# Editing a minibinder against a fungal ABM domain protein

The target is an ABM domain-containing protein from Tulasnella calospora MUT 4182, and the sequence used may be just one domain of it.

Target sequence: MSQDLSQFPSGKIILLAQIEAVSVDAANQIAQLLLAIKKNVEEAEPDSLTYRLSQFGTKIVVFEEYKDQKAVKFHEESEAYKALMEAAGTLVTKPPNIEYYREL

The binder is a helical miniprotein of 91 residues.

Starting design: GVDLRGLARQERIAVRIARLFDRELRRNPRMPRRLRRRFRRIARRVARRLGRERSREEAERLARRVEKVIEAVLENNPELAAWLLERILNQ

The predicted pose of the binder on its target:
């Protein structure tokens, strides 16, 4: 299972992120931050091709599609993304699970 | 051993952060060895990056981000703290 973006030197990247919040209130806060990220994706990240958010209670799944590694890096450098990272330390139970895939 | 007299401001920031890591690791004696080694690697990476920043302001911004994670997260959730610091270092 790939956990390293460098294994994707070219081609589309599918990213699955699984987040477990400490409470439903924390999950709602994460969801608001993710909605801000999604808005930035739609407005400013043309190579971020899919950004879908799902929530069930304290669990959040993000399904993401990027043109290439540069698109992933550009996304992770956004101020909206950094805001989530700065808040996450007290909102999540453990490191989010992040997995990378090739599109079939 | 870094001598703080005559240090460039960015190097003083790096020493301050290195001492913060050392202090917080000592305050968490039950940390598994693998995680403790991970934090030592992280501390070395932070120190190198702080020494490479082109300006004092950039070094201070990085230091504040690192300090926030150490102070707010490390004691209660050290795996998450390590993960967050690694994300910061990869940006």
């Amino acid at each position: 299972m790939s956990q390293d973006l460098s294994q994707f030197p070219s081609g589309k990247i599918i990213l699955l992120a699984q987040i477990e919040a400490v409470s439903v209130d924390a999950a709602n806060q994460i969801a608001q931050l993710l909605l801000a990220i999604k808005k930035n994706v739609e407005e400013a990240e043309p190579d971020s091709l899919t950004y879908r958010l799902s929530q069930f209670g304290t669990k959040i799944v993000v399904f993401e599609e990027y043109k290439d590694q540069k698109a992933v890096k550009f996304h992770e450098e956004s101020e909206a993304y950094k805001a989530l990272m700065e808040a996450a330390g007290t909102l999540v139970t453990k490191p989010p699970n992040i997995e990378y895939y090739r599109e079939l | 051993g870094v001598d703080l007299r005559g240090l460039a401001r960015q190097e003083r920031i790096a020493v301050r952060i290195a001492r913060l890591f050392d202090r917080e690791l000592r305050r968490n004696p039950r940390m598994p060895r693998r995680l403790r080694r991970r934090f030592r690697r992280i501390a070395r990476r932070v120190a190198r990056r702080l020494g490479r920043e082109r300006s004092r302001e950039e070094a201070e911004r990085l230091a504040r981000r690192v300090e926030k994670v150490i102070e707010a997260v490390l004691e209660n959730n050290p795996e998450l703290a390590a993960w967050l610091l690694e994300r910061i270092l990869n940006q």

The site on the target runs from a helical stretch, E76 to T90, through a loop, V92 to P96, to I98 on a strand. At the start, binder V73, E79, L80 and W83 lie against it, N77 hydrogen-bonds to the loop's backbone, and R87 reaches target E76 and Y81. Binder R65 sits near the like charge of target K82.

Nothing here is measured in a lab: every structure and every effect is computed. Each round edits the binder, starting from the best design so far.

## Round 1

How do R61D, A72E and Q91Y alter the way the binder recognises the target?

Result: Predicted recognition improves, and all three edits carry forward.

Positions 61 and 72, in helix 3, make no lasting target contact before or after. At the binder's tip, Q91 grazes target E76, Y81 and K82, while Y91 grazes K73 and E76. Binder E79 loosens its contact with target P95. These contacts do not explain the gain. Making a positively charged binder less positive might help, but no single edit can take the credit.

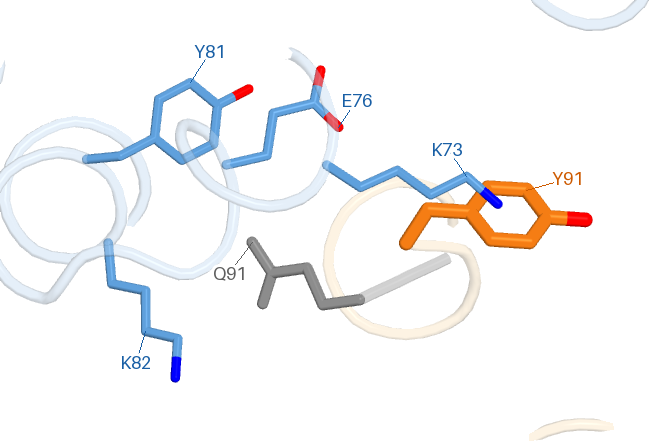
Q91Y near target K73, E76, Y81 and K82, with the old side chain gray, the new one orange and target residues blue. Dashes in these pictures mark polar contacts in a single prediction; the text goes by what most predictions agree on, which may be fewer bonds.

## Round 2

Should the design with K68I, L80K and Y91H be considered a gain-of-binding variant?

Result: No, it is predicted to lose a great deal of binding.

The variant has no reliable placement on the target. In the best design so far, K68 in helix 3 rests against target E86, and L80 in helix 4 nestles against target G89, V92 and P95. Lysine at 80 would bring a charge into that nonpolar patch, a likely cost, although the other edits may contribute.

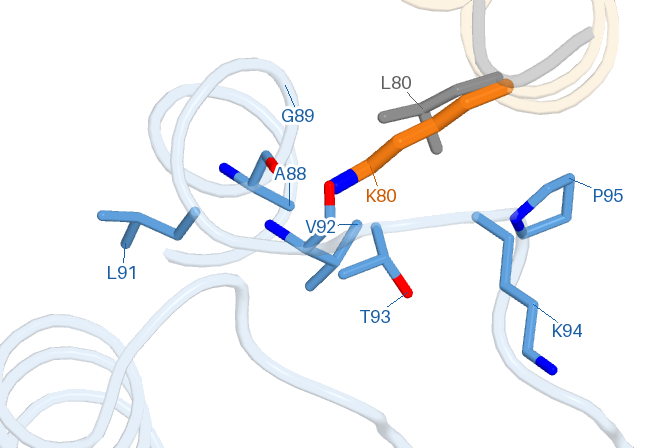
L80K laid onto the earlier design's pose, near target G89, V92 and P95.

## Round 3

Do G1Q, F39I and W83R strengthen binding to the target?

Result: No, predicted binding gets much weaker.

No dependable complex emerges. Binder G1 and F39 have no steady target contact to lose, whereas W83 in helix 4 covers target M85, P95 and P96. Trading its broad ring for a flexible, charged chain is the natural suspect, since methionine and proline offer no countercharge.

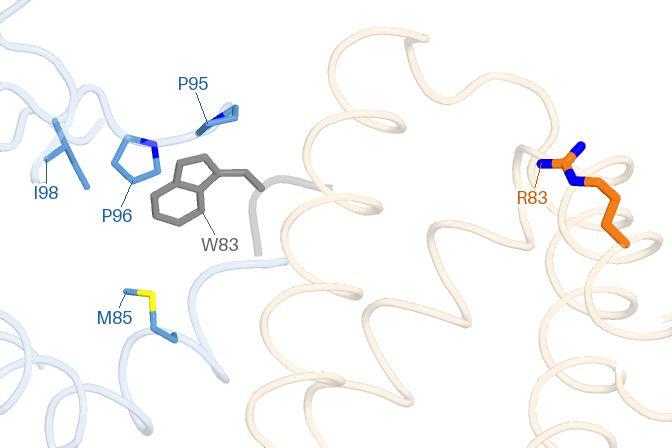
W83R laid onto the earlier design's pose, near target M85, P95, P96 and I98.

## Round 4

Would the M31S, L80A, L84I variant outcompete the best design so far for the target?

Result: No, it is predicted to lose by a wide margin.

Its position on the target is uncertain. Binder M31 is in a loop with no steady target contact, and L84 in helix 4 only brushes target M85 and G89. Alanine keeps position 80 nonpolar but probably falls short of the surface leucine reaches.

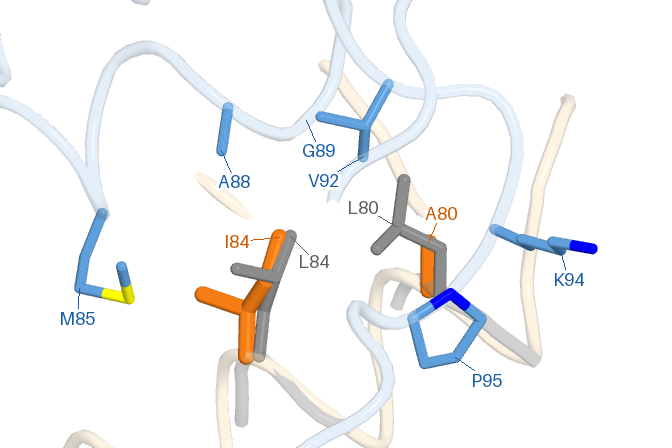
L80A and L84I laid onto the earlier design's pose, near target M85, G89, V92 and P95.

## Round 5

How do R65H, E79F and L84T alter recognition of the target?

Result: Predicted recognition worsens sharply.

The modelled binder no longer settles in place. Yet the replaced residues make only light contacts: R65 with target E86, E79 with target P95, and L84 with target M85 and G89. Threonine is less greasy than leucine and less suited to a helix, but the contacts alone do not account for so large a loss.

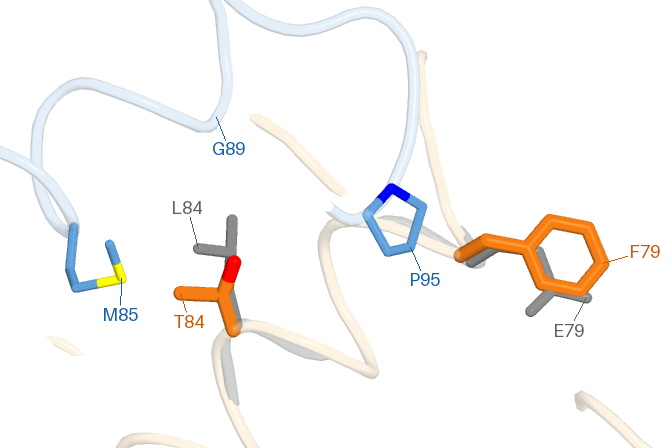
L84T and E79F laid onto the earlier design's pose, near target M85, G89 and P95.

## Round 6

Should the design with N77I and W83Y count as a gain-of-binding variant?

Result: No, a large loss of binding is predicted.

No trustworthy arrangement is found. Binder N77, in the loop before helix 4, hydrogen-bonds to the backbone of target T93, which an isoleucine side chain cannot do. Tyrosine keeps position 83 aromatic but offers target M85 and the prolines a smaller face. Either edit could be responsible.

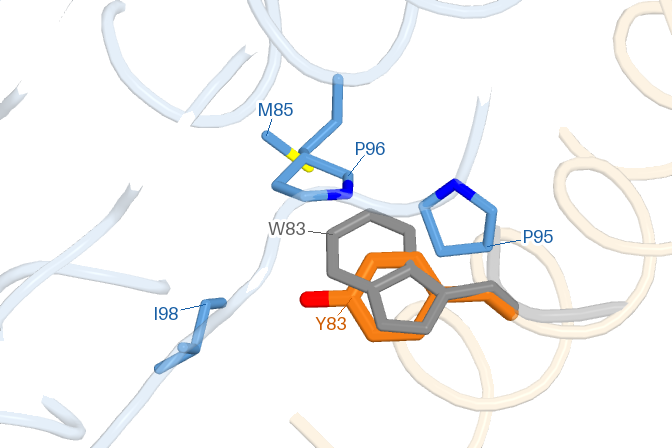
W83Y laid onto the earlier design's pose, near target M85, P95, P96 and I98.

## Round 7

Does L80Y strengthen binding to the target?

Result: No, predicted binding gets weaker.

Tyrosine keeps leucine's contacts with target G89 and V92, gives up P95, reaches A88 and P96, and hydrogen-bonds to the backbone of M85. Binder N77 shifts its hydrogen bonding from the backbone of target T93 to that of G89 and V92, and binder E79 settles against target P95.

This lone edit shows that added contacts need not mean a better design. The larger ring seems to push the interface out of its preferred fit.

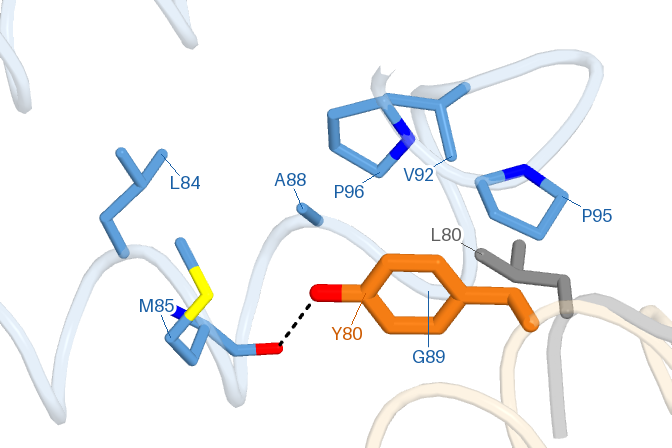
L80Y among target M85, A88, G89, V92, P95 and P96.

## Round 8

Would the V73L, W83F, R87N variant outcompete the best design so far?

Result: No, it is expected to fall far behind.

The prediction cannot place it with confidence. Binder V73, in helix 3, lies against target G89, where a longer leucine may crowd the backbone. Phenylalanine shrinks the ring at 83. Neutral asparagine cannot keep the salt bridge from R87, in helix 4, to target E76. The three possible costs cannot be separated.

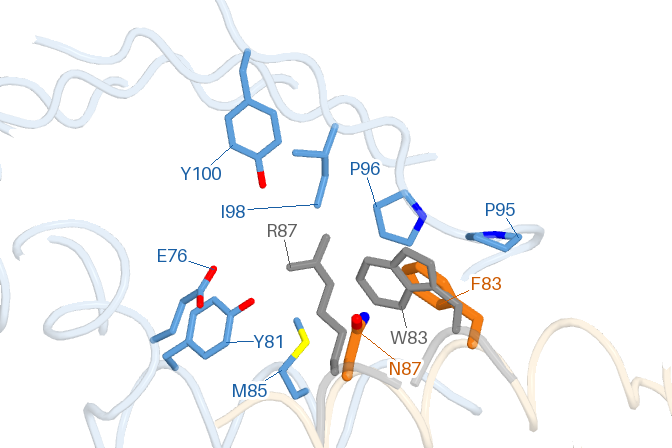
W83F and R87N near target E76, Y81, M85, P95 and P96.

## Round 9

How do K68Q, V73I and L84Q alter recognition of the target?

Result: Recognition is predicted to be far worse.

No convincing binding mode remains. K68Q removes a positive charge beside target E86, V73I adds bulk against target G89, and L84Q puts a polar amide near target M85. Even with L80 and W83 intact, their surroundings appear to matter.

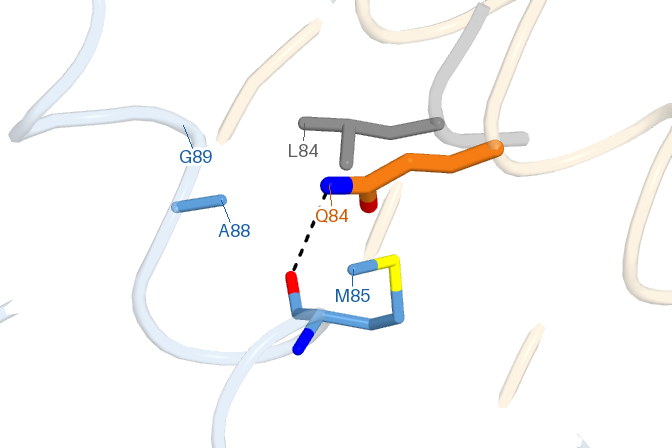
L84Q near target M85, A88 and G89.

## Round 10

Do N77L and L80M make a gain-of-binding variant?

Result: No, predicted binding drops steeply.

The docking becomes unreliable. Leucine at 77, like isoleucine earlier, has no side-chain group to bond with the backbone of target T93. Methionine at 80 is still nonpolar, but unbranched and more flexible, so it may fit target G89, V92 and P95 less snugly.

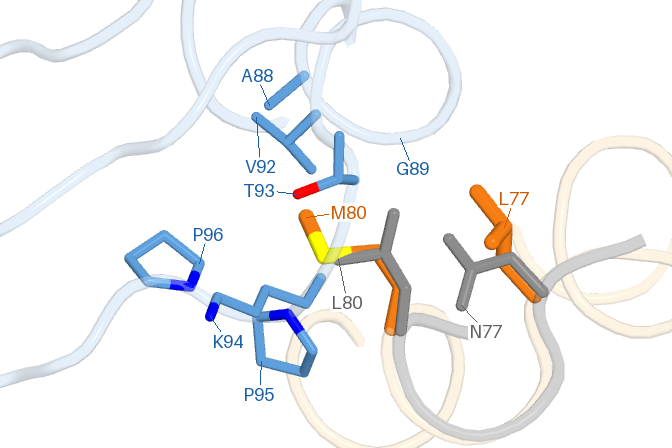
L80M and N77L near target G89, V92, T93 and P95.

## Round 11

Do A63M, V73L and W83R strengthen binding to the target?

Result: No, the computed binding is far weaker.

The binder again lacks a well-defined position. A63, in helix 3, has no steady target contact. The other edits each recur from a poor variant and disturb the residues facing target G89 and M85. That adds to the suspicion of both without isolating either.

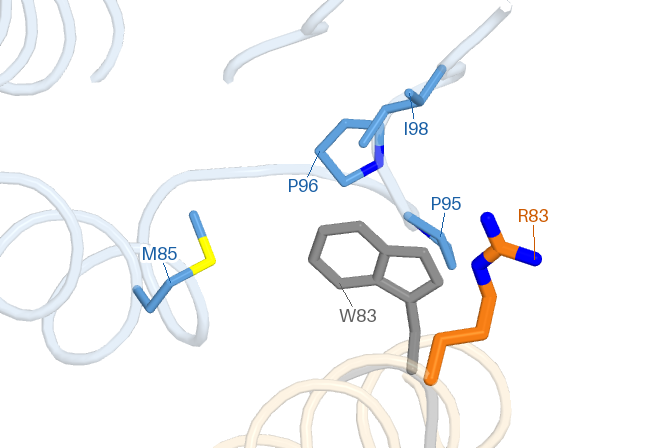
W83R laid onto the earlier design's pose, near target M85, P95, P96 and I98.

## Round 12

Would the E57A variant outcompete the best design so far?

Result: Yes, it is predicted to, and E57A carries forward.

Neither glutamate nor alanine at this helix 3 position makes lasting contact with the target. The edit stands alone, so it earns the credit, but its contacts give no explanation. Alanine favors helices and might steady the one carrying binder R64, R65 and K68.

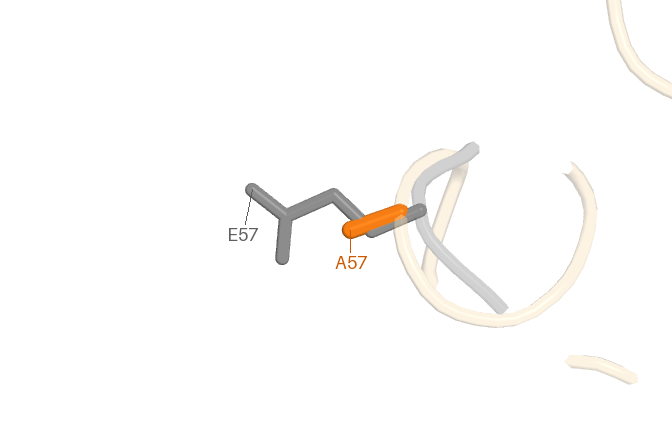
E57A, with no target residue close enough to be drawn.

## Round 13

How do E79L and L80H alter recognition of the target?

Result: Predicted recognition deteriorates greatly.

The complex cannot be modelled with confidence. Binder E79 only skims target P95, so there is little direct contact to lose. Histidine at 80 is the likelier problem, bringing a flat, polar ring to the patch around target V92 where leucine fits.

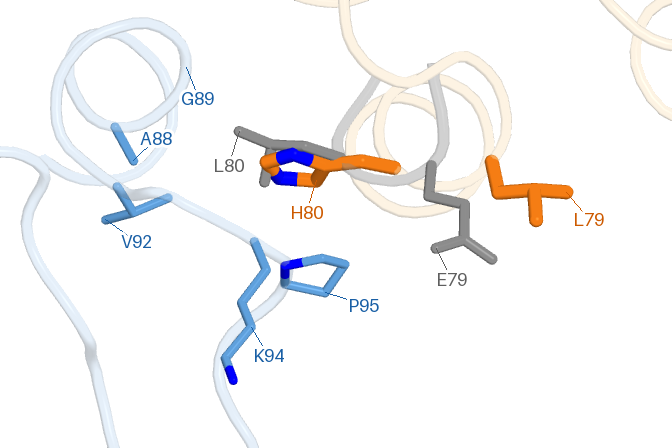
L80H and E79L laid onto the earlier design's pose, near target G89, V92 and P95.

## Round 14

Should the design with R65Y and W83V count as a gain-of-binding variant?

Result: No, it loses much of its predicted binding.

No credible placement is found. In the best design so far, R65 in helix 3 now forms salt bridges with target E79 and E86 and leans on target K82. Tyrosine cannot supply that charge, and valine is probably too small to span target M85, P95 and P96 as W83 does.

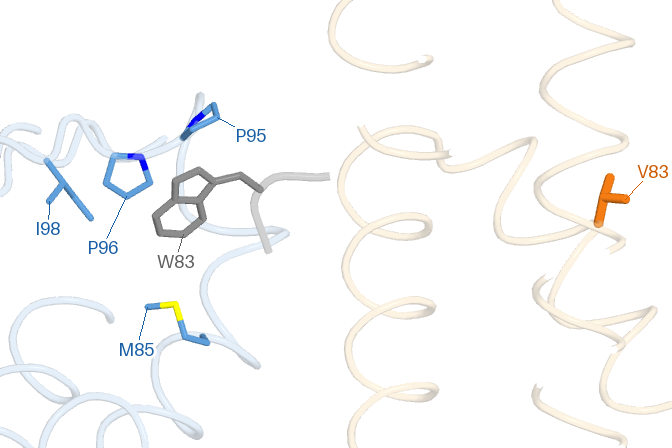
W83V laid onto the earlier design's pose, near target M85, P95, P96 and I98.

## Round 15

Do R64M and W83F strengthen binding to the target?

Result: No, binding is predicted to weaken greatly.

Here the new contacts can be read. R64, in helix 3, forms a salt bridge with target E86, while methionine makes no steady contact. F83 keeps target P95 and P96 and reaches I98, but lets go of M85. Binder E79 moves against target P95. The lost salt bridge and the lost M85 contact are both plausible causes.

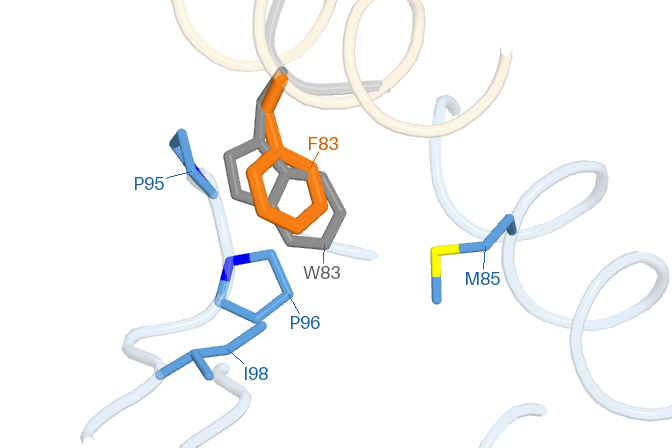
W83F near target M85, P95, P96 and I98.

## Round 16

Would the R65I, E72A, L80F variant outcompete the best design so far?

Result: No, it is predicted to lose heavily.

Its docking is too uncertain to interpret. R65I removes the charge that pairs with target E79 and E86, and E72A gives up only a glancing contact with target T90. Phenylalanine at 80 may be too bulky for leucine's place, as tyrosine seems to be.

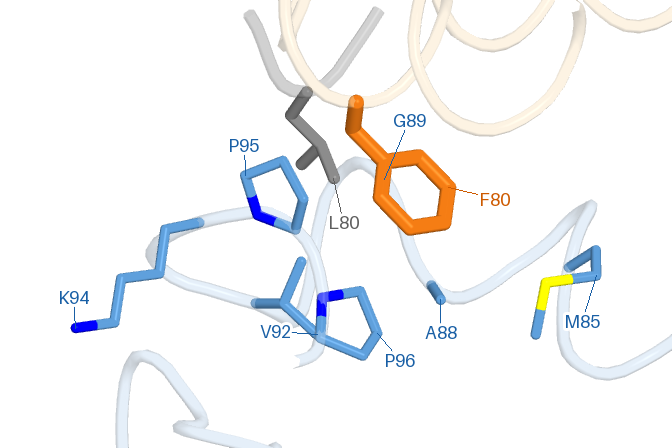
L80F near target M85, G89, V92 and P95.

## Round 17

How do D3P and R87K alter recognition of the target?

Result: Predicted recognition improves, and both edits carry forward.

Position 3, in the binder's opening loop, stays free of steady target contact. K87 keeps the salt bridge to target E76 and restores a hydrogen bond to target Y81 that R87 makes in the starting design. The shorter lysine may suit that spot better, though D3P could also contribute.

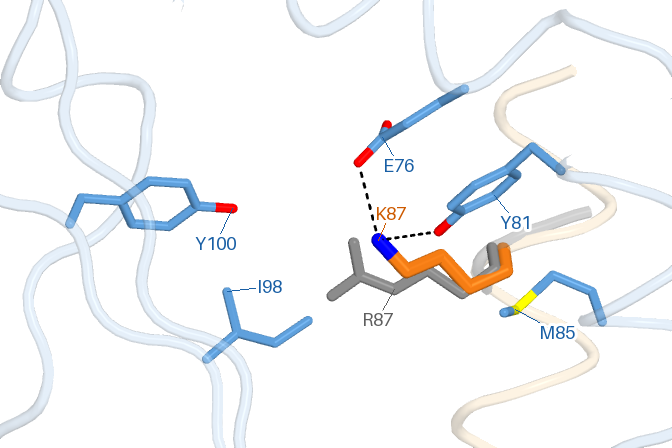
R87K near target E76, Y81 and M85.

## The best design

The round 17 design is the best overall, with a confidently modelled interface and predicted binding far better than at the start. It carries D3P, E57A, R61D, A72E, R87K and Q91Y.

Final sequence: GVPLRGLARQERIAVRIARLFDRELRRNPRMPRRLRRRFRRIARRVARRLGRERSRAEAEDLARRVEKVIEEVLENNPELAAWLLEKILNY

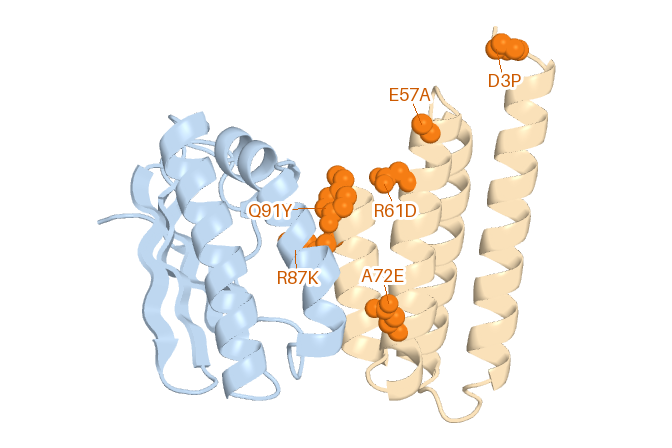
The whole final complex, with the target pale blue, the binder pale orange and side chains that differ from the start as orange spheres.

## What this target wants

The predictions favor a nonpolar center of the right shape. Binder L80 fits against target G89, V92 and P95, and W83 spans target M85, P95 and P96. Beside them, a compact V73 meets target G89 and L84 meets target M85. Every variant changing one of these fares worse, although only L80Y is tested alone.

Around that center, they favor polar partners. Binder N77 bonds to the backbone of target T93. Positive R64, R65 and K68 gather at target E86, and K87 engages target E76 and Y81. Binder Y91 rests against target K82.

On this evidence, avoid resizing or adding polarity at binder positions 80 and 83, enlarging 73, making 77 greasy, or removing the positive charges that face the target's glutamates. The predicted gains come from leaving the center intact while editing its rim and positions outside the interface.